Student: The target is a DUF2059 domain-containing protein from Flavobacteriaceae: MKKTILVFVLLGNLFVSHAQANKKDVKNLLEVSGVTSKYELIVDQFSDQLPKESQANFKKDVQIYIDKLINKEVEQYAAAFSQDEILKLIEFYKSPLGIKLLQKTSEIDNTLEQEIDNNQAELQSVIMKYFM

The starting nanobody, numbered sequentially, is: QVQLQESGGGLVQAGGSLRLSCAASGNIFSFALMGWYRQAPGKEREFVAAIYRSGITVYADSVKGRFTISRDNAKNTVYLQMNSLKPEDTAVYYCASLYGSYWGQGTQVTVSS

Co-folded model of the target and the binder:
Amino acid sequence: MKKTILVFVLLGNLFVSHAQANKKDVKNLLEVSGVTSKYELIVDQFSDQLPKESQANFKKDVQIYIDKLINKEVEQYAAAFSQDEILKLIEFYKSPLGIKLLQKTSEIDNTLEQEIDNNQAELQSVIMKYFM
Amino acid sequence: QVQLQESGGGLVQAGGSLRLSCAASGNIFSFALMGWYRQAPGKEREFVAAIYRSGITVYADSVKGRFTISRDNAKNTVYLQMNSLKPEDTAVYYCASLYGSYWGQGTQVTVSS
Repeated sequence: MKKTILVFVLLGNLFVSHAQANKKDVKNLLEVSGVTSKYELIVDQFSDQLPKESQANFKKDVQIYIDKLINKEVEQYAAAFSQDEILKLIEFYKSPLGIKLLQKTSEIDNTLEQEIDNNQAELQSVIMKYFM
Repeated sequence: QVQLQESGGGLVQAGGSLRLSCAASGNIFSFALMGWYRQAPGKEREFVAAIYRSGITVYADSVKGRFTISRDNAKNTVYLQMNSLKPEDTAVYYCASLYGSYWGQGTQVTVSS
């Protein structure tokens, strides 16, 4: 009986040490869920404000920093999620429904961005009325 | 700013093959997730295939095993190799930038029986 209990404790410790998710799979999840695309959008927005001849070098230099952020994000996800949870999330985003979610969310965000711009112009007009 | 131009459509007999190309220009974000959709007359546009910058692919069940999506990141070009074509594959095929919500003008694919 005492030796059997010791074996279960050792197996339990082995399972805990293998709980951390695979970092390559986590990186794939960050891509298919749109997290890495968030950084690309930010880079494009800043790059568009630069002279065209500077844009390629800016994107290259910023990408080094972005890669460091992604690597840190991979480490945090690998500690926060089990391997099985990462694989299930990847499977969802690689499904037709997951693709539909990403595509429809982009359409909705574009529509809301236009509404936000319109509201800002309207608000700015109201502000000018009272402060001019 | 994002421009998508499809090519490679045409008339082909059932069982034949076609390769569609989509030349893309624009910013980095727009190329992160590229795909193909199709619309037959009187039907809703339907998803065909998508590809991430890394080469990870997703396919609709109706085309899995017959169609292959690929990309050349250096040329900003996405391809759809369509094999074992059936009359029900007849549609206008649209290239898409899914994150940017940009669409090409479409290319007609007609599969005769």

Tutor: All structures and outcomes here are computed predictions, not measurements.

Student: What happens in the first trial, with the binder's Ser54 to Gly and Val58 to Arg?

Tutor: In CDR2, Ser54 hydrogen-bonds to the target's Glu31, and Val58 rests against its Lys94, Ser95 and Ile99. Computed binding drops sharply, leaving no reliable pose. Glycine loses the hydroxyl, and arginine may clash in charge with Lys94.

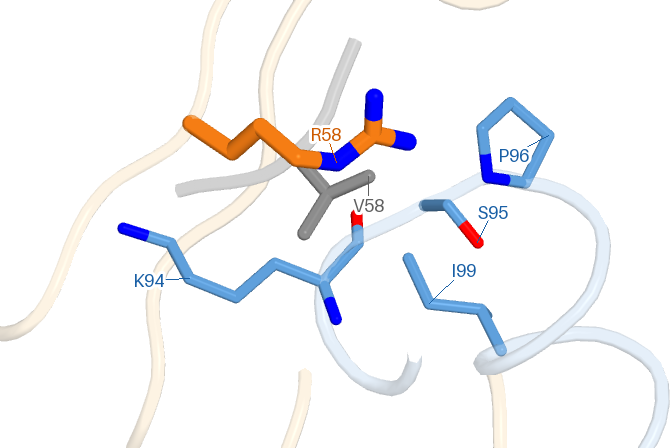
Val58 to Arg near target Lys94 and Ile99, with the old side chain gray, the new orange and target residues blue. In every panel, a dashed line is a polar contact in that particular model; a bond that most other predictions lack is treated as absent in the text.

Student: What about Ile28 to Lys with Tyr52 to Lys?

Tutor: Ile28, in CDR1, touches the target's Glu40 and Lys59, with a backbone hydrogen bond to Asp44. Tyr52, in CDR2, covers target Glu31 and Val32, hydrogen-bonding to the latter's backbone. The variant is predicted to bind far worse, and its placement is uncertain. Lysines probably replace that hydrophobic packing poorly.

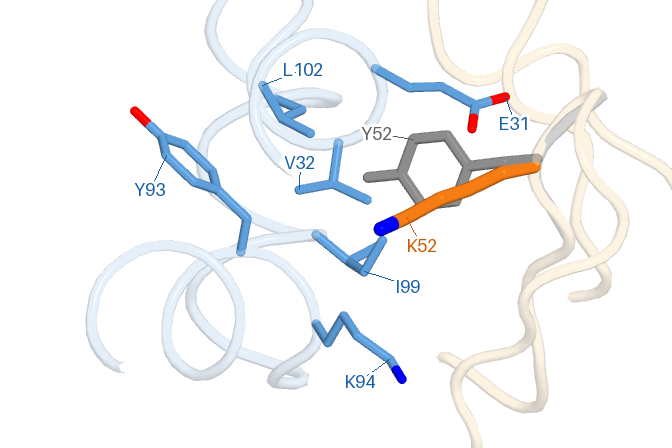
Tyr52 to Lys, overlaid on the earlier pose near target Glu31 and Val32.

Student: And Val58 to His, Gly100 to Gln and Ser101 to Gly?

Tutor: Val58 lies against target Lys94, Ser95 and Ile99. In CDR3, Gly100 grazes target Asn110, and Ser101 hydrogen-bonds to Glu107's backbone. This is a much poorer predicted binder, with no dependable pose. Histidine may crowd the site, or moving the glycine may reshape the loop.

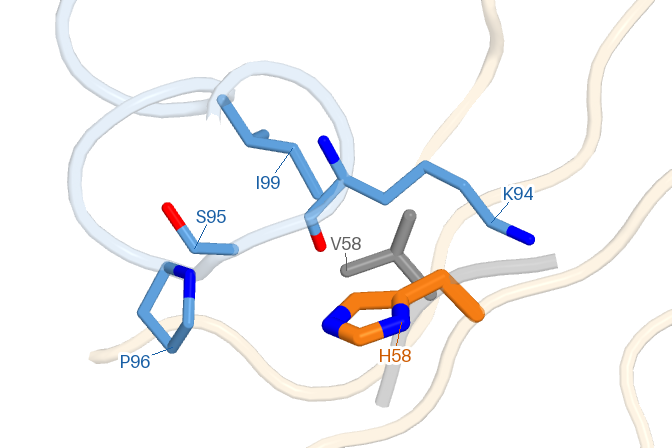
Val58 to His near target Lys94, Ser95 and Ile99.

Student: How do Phe31 to Leu and Tyr99 to Leu fare?

Tutor: Phe31, in CDR1, has no lasting target contact. Tyr99, in CDR3, meets target Ser37 and Leu102, and its backbone bonds to Ser106. Computed binding goes up, so this becomes the template for further swaps. Leu99 keeps the Leu102 and Ser106 contacts, suggesting the ring is dispensable. Leu31 makes no steady contact either, so the contacts don't explain the gain.

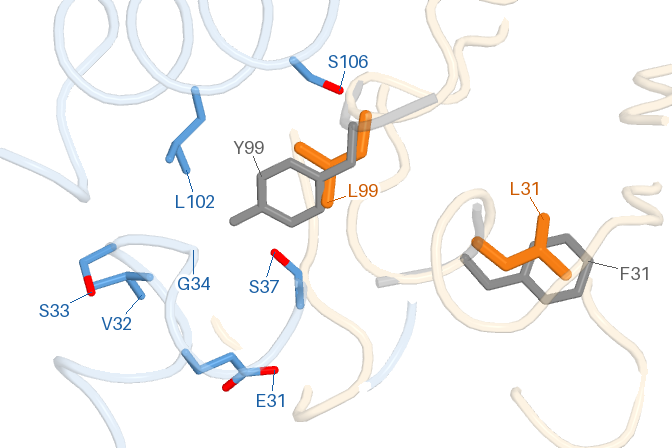
Tyr99 to Leu and Phe31 to Leu, with target Ser37, Leu102 and Ser106.

Student: What of Asn27 to Asp, Arg53 to Pro and Leu99 to Lys?

Tutor: Asn27, in CDR1, touches target Asp44; Arg53, in CDR2, forms a salt bridge with Glu40; Leu99 contacts Leu102 and Ser106. Together the swaps are predicted to be very harmful. Lys99 retains those contacts, but Asp27 puts negative charge beside Asp44, and Pro53 loses the bridge. The binder's Leu33 also leaves target Ile99. Poorer charge matching is a plausible cause.

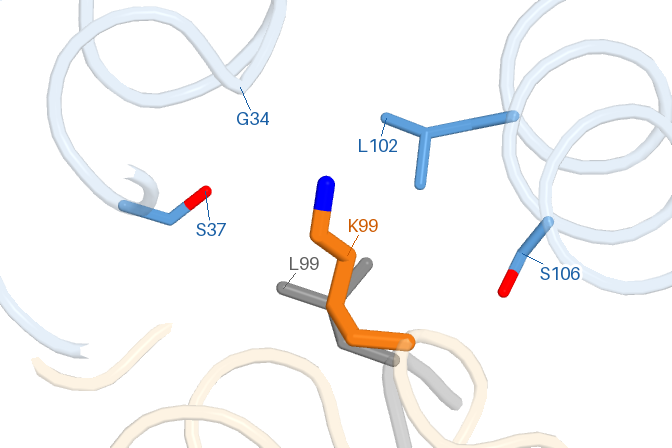
Leu99 to Lys near target Leu102 and Ser106.

Student: And Phe29 to Ile with Tyr52 to Asn?

Tutor: Phe29, in CDR1, lies across target Ser37, Glu40 and Leu41, its backbone bonded to Asp44. Tyr52 covers Glu31 and Val32. Computed binding falls steeply, and no convincing pose emerges. Removing both rings may cost too much packing surface.

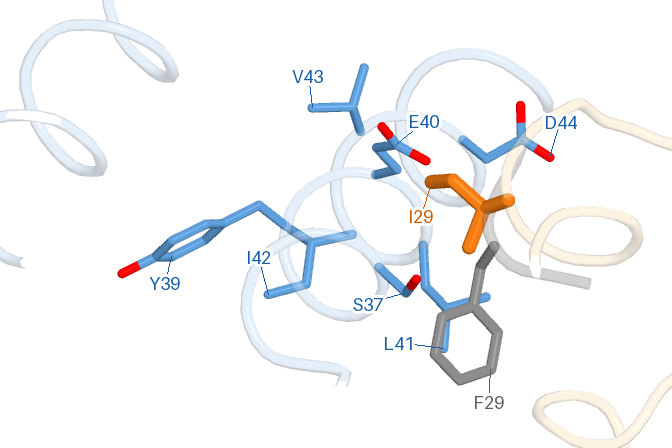
Phe29 to Ile near target Ser37, Glu40, Leu41 and Asp44.

Student: What do Tyr52 to Phe and Ser101 to Asn do?

Tutor: Tyr52 hydrogen-bonds to target Val32's backbone, while Ser101 now bonds to Gln103. The pair is predicted to bind better and becomes the template. Phe52 gives up that hydrogen bond but reaches target Ile99 and Leu102 as well as Glu31 and Val32. Asn101 keeps the Gln103 bond and touches Glu107. The binder's Leu33 and Ala50 gain contact with Leu102 and Ile99, respectively. Without its hydroxyl, the ring may settle better into this hydrophobic patch, though either swap could be responsible.

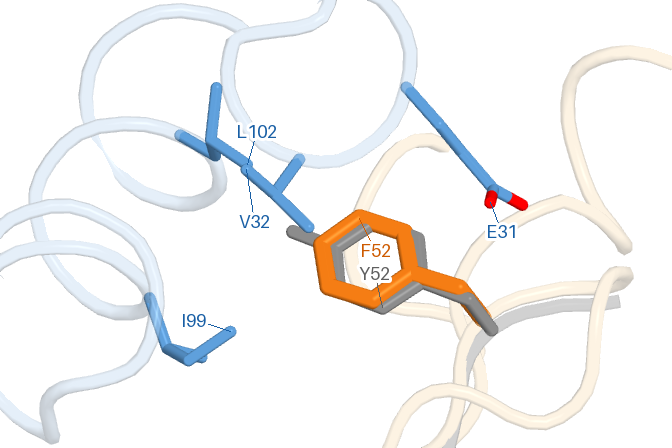
Tyr52 to Phe among target Glu31, Val32, Ile99 and Leu102.

Student: How about Arg53 to His and Leu98 to Tyr?

Tutor: Arg53 pairs with target Glu40, and Leu98, in CDR3, leans on Gln103. The result is a poorer predicted binder. Tyr98 adds contact with target Ile99, but His53 only brushes Glu31, and the binder's Phe29 loses Glu40. Shorter and mostly neutral, histidine probably cannot replace the salt bridge.

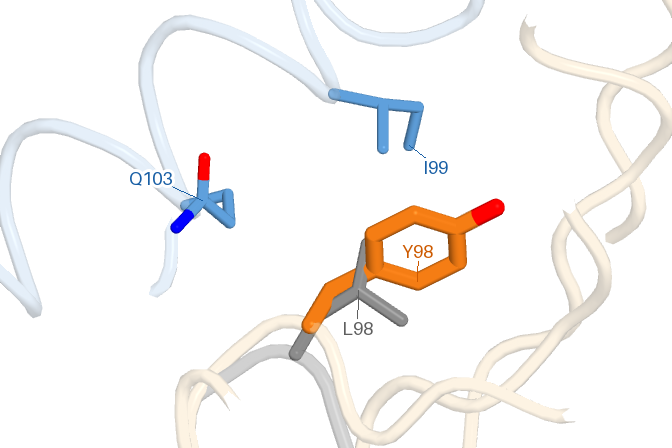
Leu98 to Tyr beside target Ile99 and Gln103.

Student: And Ala32 to Lys with Leu98 to Val?

Tutor: Ala32, in CDR1, skims target Ser37 and Glu40, and Leu98 touches Gln103. The swaps are predicted to be harmless but no help, so the template stays. Val98 keeps Gln103, while Lys32 gains a salt bridge to Glu40 and hydrogen bonds to Thr36 and Ser37. Losses may offset this: the binder's Phe29 and Leu33 part from Glu40 and Leu102, respectively.

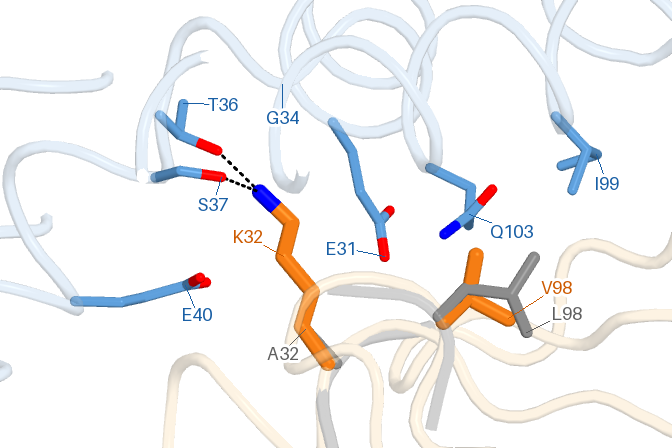
Ala32 to Lys and Leu98 to Val, with target Thr36, Ser37, Glu40 and Gln103.

Student: What happens with Leu33 to Tyr and Phe52 to Tyr?

Tutor: Leu33, in CDR1, and Phe52 both contact target Ile99 and Leu102, with Phe52 also on Glu31 and Val32. This variant is predicted to bind much worse. Tyr52 regains the Val32 hydrogen bond, but neither tyrosine packs properly against Ile99 or Leu102. The binder's Phe29 also loses Ser37, Leu41 and Asp44, suggesting that the added bulk shifts the interface.

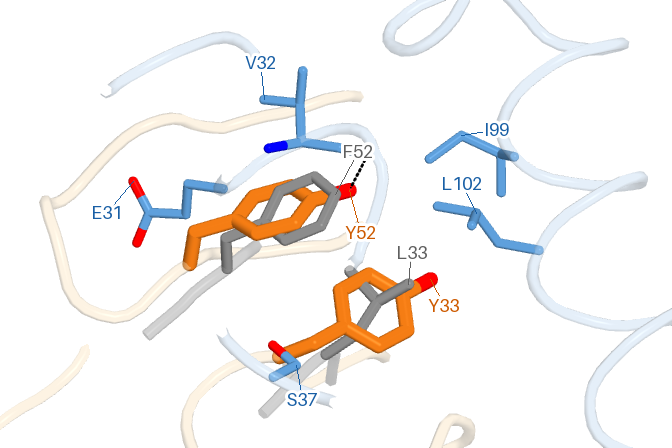
Phe52 to Tyr and Leu33 to Tyr near target Val32, Ile99 and Leu102.

Student: And Leu33 to Tyr with Phe52 to Leu?

Tutor: The template's residues again share target Ile99 and Leu102. Computed binding goes far down. Tyr33 reaches both, plus Val32, but Leu52 holds only Glu31 and Val32. The binder's Phe47, Ala50 and Ile56 lose Pro96, Ile99 and Lys94, respectively, so the rearranged patch seems to fit less snugly.

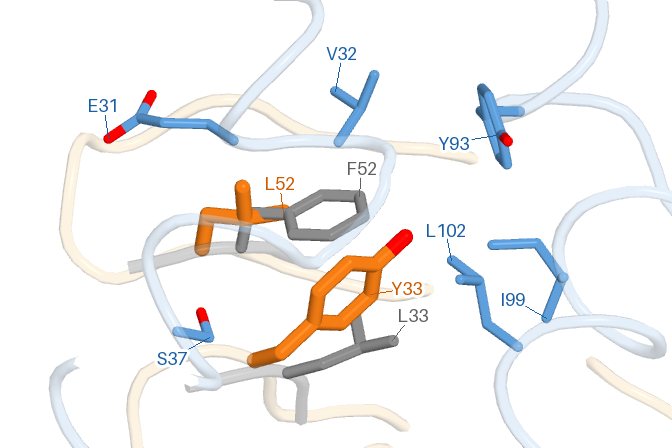
Phe52 to Leu and Leu33 to Tyr near target Val32, Ile99 and Leu102.

Student: What about Asn27 to Val and Phe52 to Val?

Tutor: Asn27 touches target Asp44, and Phe52 spans Glu31, Val32, Ile99 and Leu102. The combination is predicted to be very harmful, with no trustworthy pose. Valine is probably too short to span that patch, and a poor partner for Asp44.

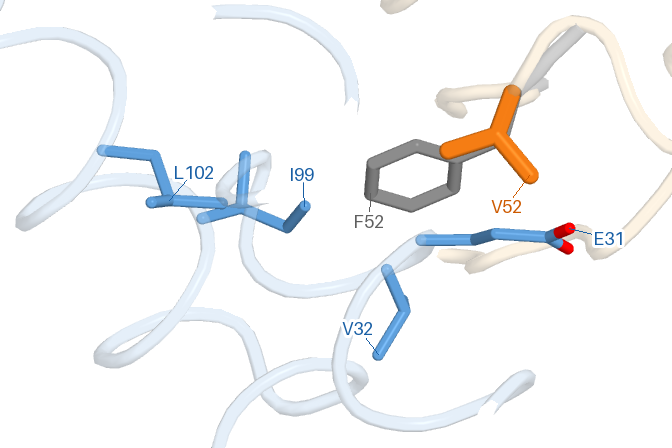
Phe52 to Val among target Glu31, Val32, Ile99 and Leu102.

Student: And Phe29 to Ile with Ser54 to Thr?

Tutor: Phe29 covers target Ser37, Glu40 and Leu41, while Ser54 bonds to Glu31. This is a far poorer predicted binder, with no settled placement. Both variants carrying Ile29 fare badly, hinting that the flat ring matters, though threonine's extra methyl could also interfere.

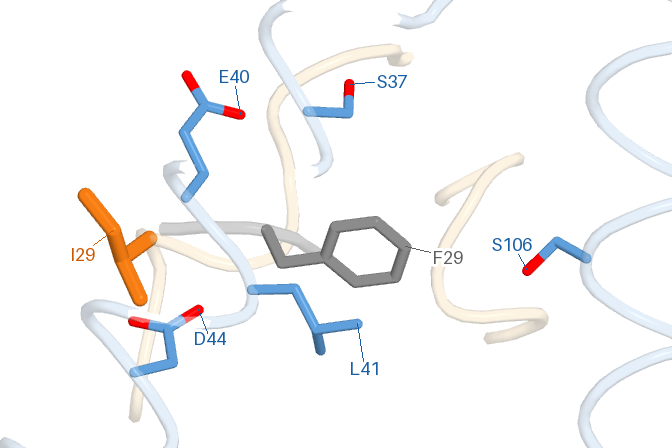
Phe29 to Ile, overlaid on the earlier pose near target Ser37, Glu40 and Leu41.

Student: How do Leu33 to Tyr and Ala50 to Ile fare?

Tutor: Leu33 meets target Ile99 and Leu102, and Ala50, in CDR2, also meets Ile99. Computed binding goes down. Tyr33 trades Ile99 for Ser37, Ile50 makes only glancing contact, and the binder's Phe29 shifts from Ser37 and Leu41 toward Val43, Asp44 and Lys59. Crowding seems likely, although Tyr33 is never tested alone.

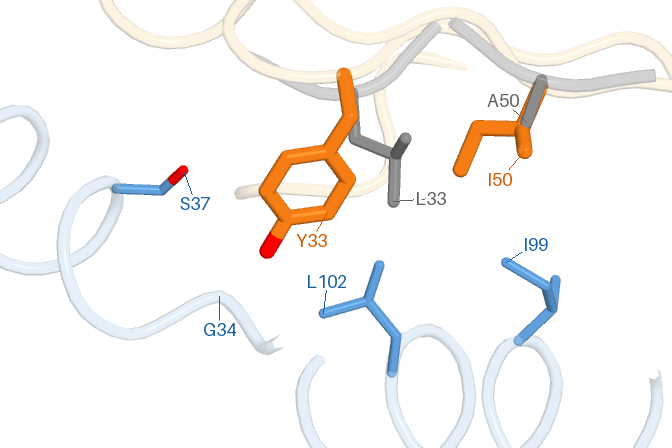
Leu33 to Tyr and Ala50 to Ile near target Ser37, Ile99 and Leu102.

Student: What of Val58 to Ala, Tyr59 to Leu and Leu98 to Ile?

Tutor: Val58 rests on target Lys94, Ser95 and Ile99; neighboring Tyr59 grazes Pro96; Leu98 touches Gln103. The trio is predicted to be helpful and becomes the template. Ala58 keeps Lys94 and Ile99, Leu59 remains peripheral, and Ile98 adds Ile99, though the binder's Leu33 loses Leu102. A smaller residue at 58 may ease the fit, but no swap is isolated.

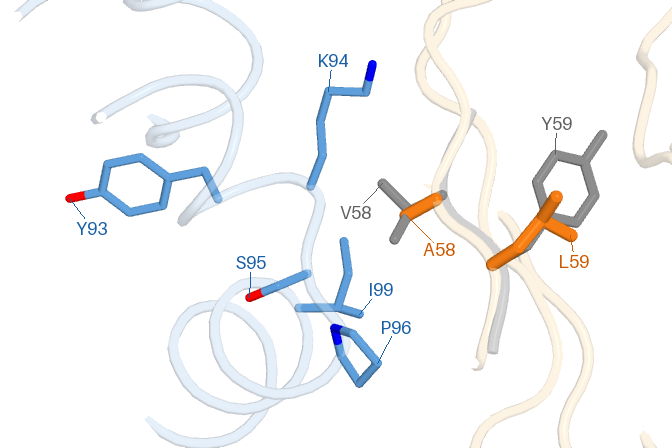
Val58 to Ala and Tyr59 to Leu near target Lys94, Pro96 and Ile99.

Student: Which design is best overall?

Tutor: That one, which is predicted to bind far better than the start: QVQLQESGGGLVQAGGSLRLSCAASGNIFSLALMGWYRQAPGKEREFVAAIFRSGITALADSVKGRFTISRDNAKNTVYLQMNSLKPEDTAVYYCASILGNYWGQGTQVTVSS

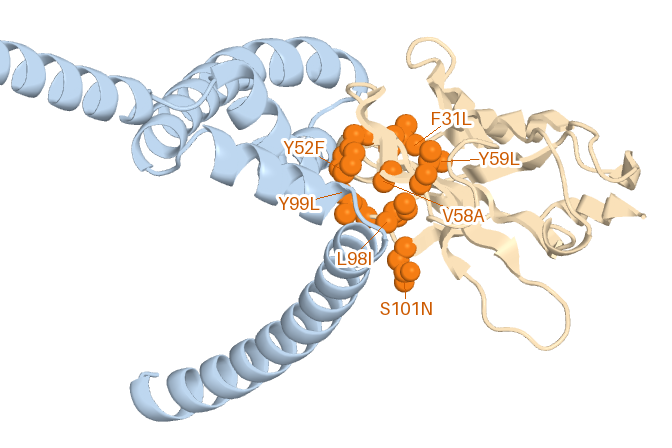
The final complex, target pale blue and binder pale orange, with changed side chains as orange spheres.

Student: So what does this target want?

Tutor: The predictions favor hydrophobic packing on its helical Val32, Ile99 and Leu102 patch: Phe at binder position 52, Ala at 50 and 58, and aliphatic residues at 33, 98 and 99. They also favor Phe29 against target Leu41, and polar partners nearby: the binder's Arg53 for Glu40, Ser54 for Glu31, Asn101 for Gln103, and CDR1 backbone bonds to Asp44.

They disfavor losing the rings at 29 or 52, adding bulk at 33, 50 or 58, breaking Arg53's salt bridge, and placing an acid beside target Asp44. Since every trial combines swaps, each preference remains an inference.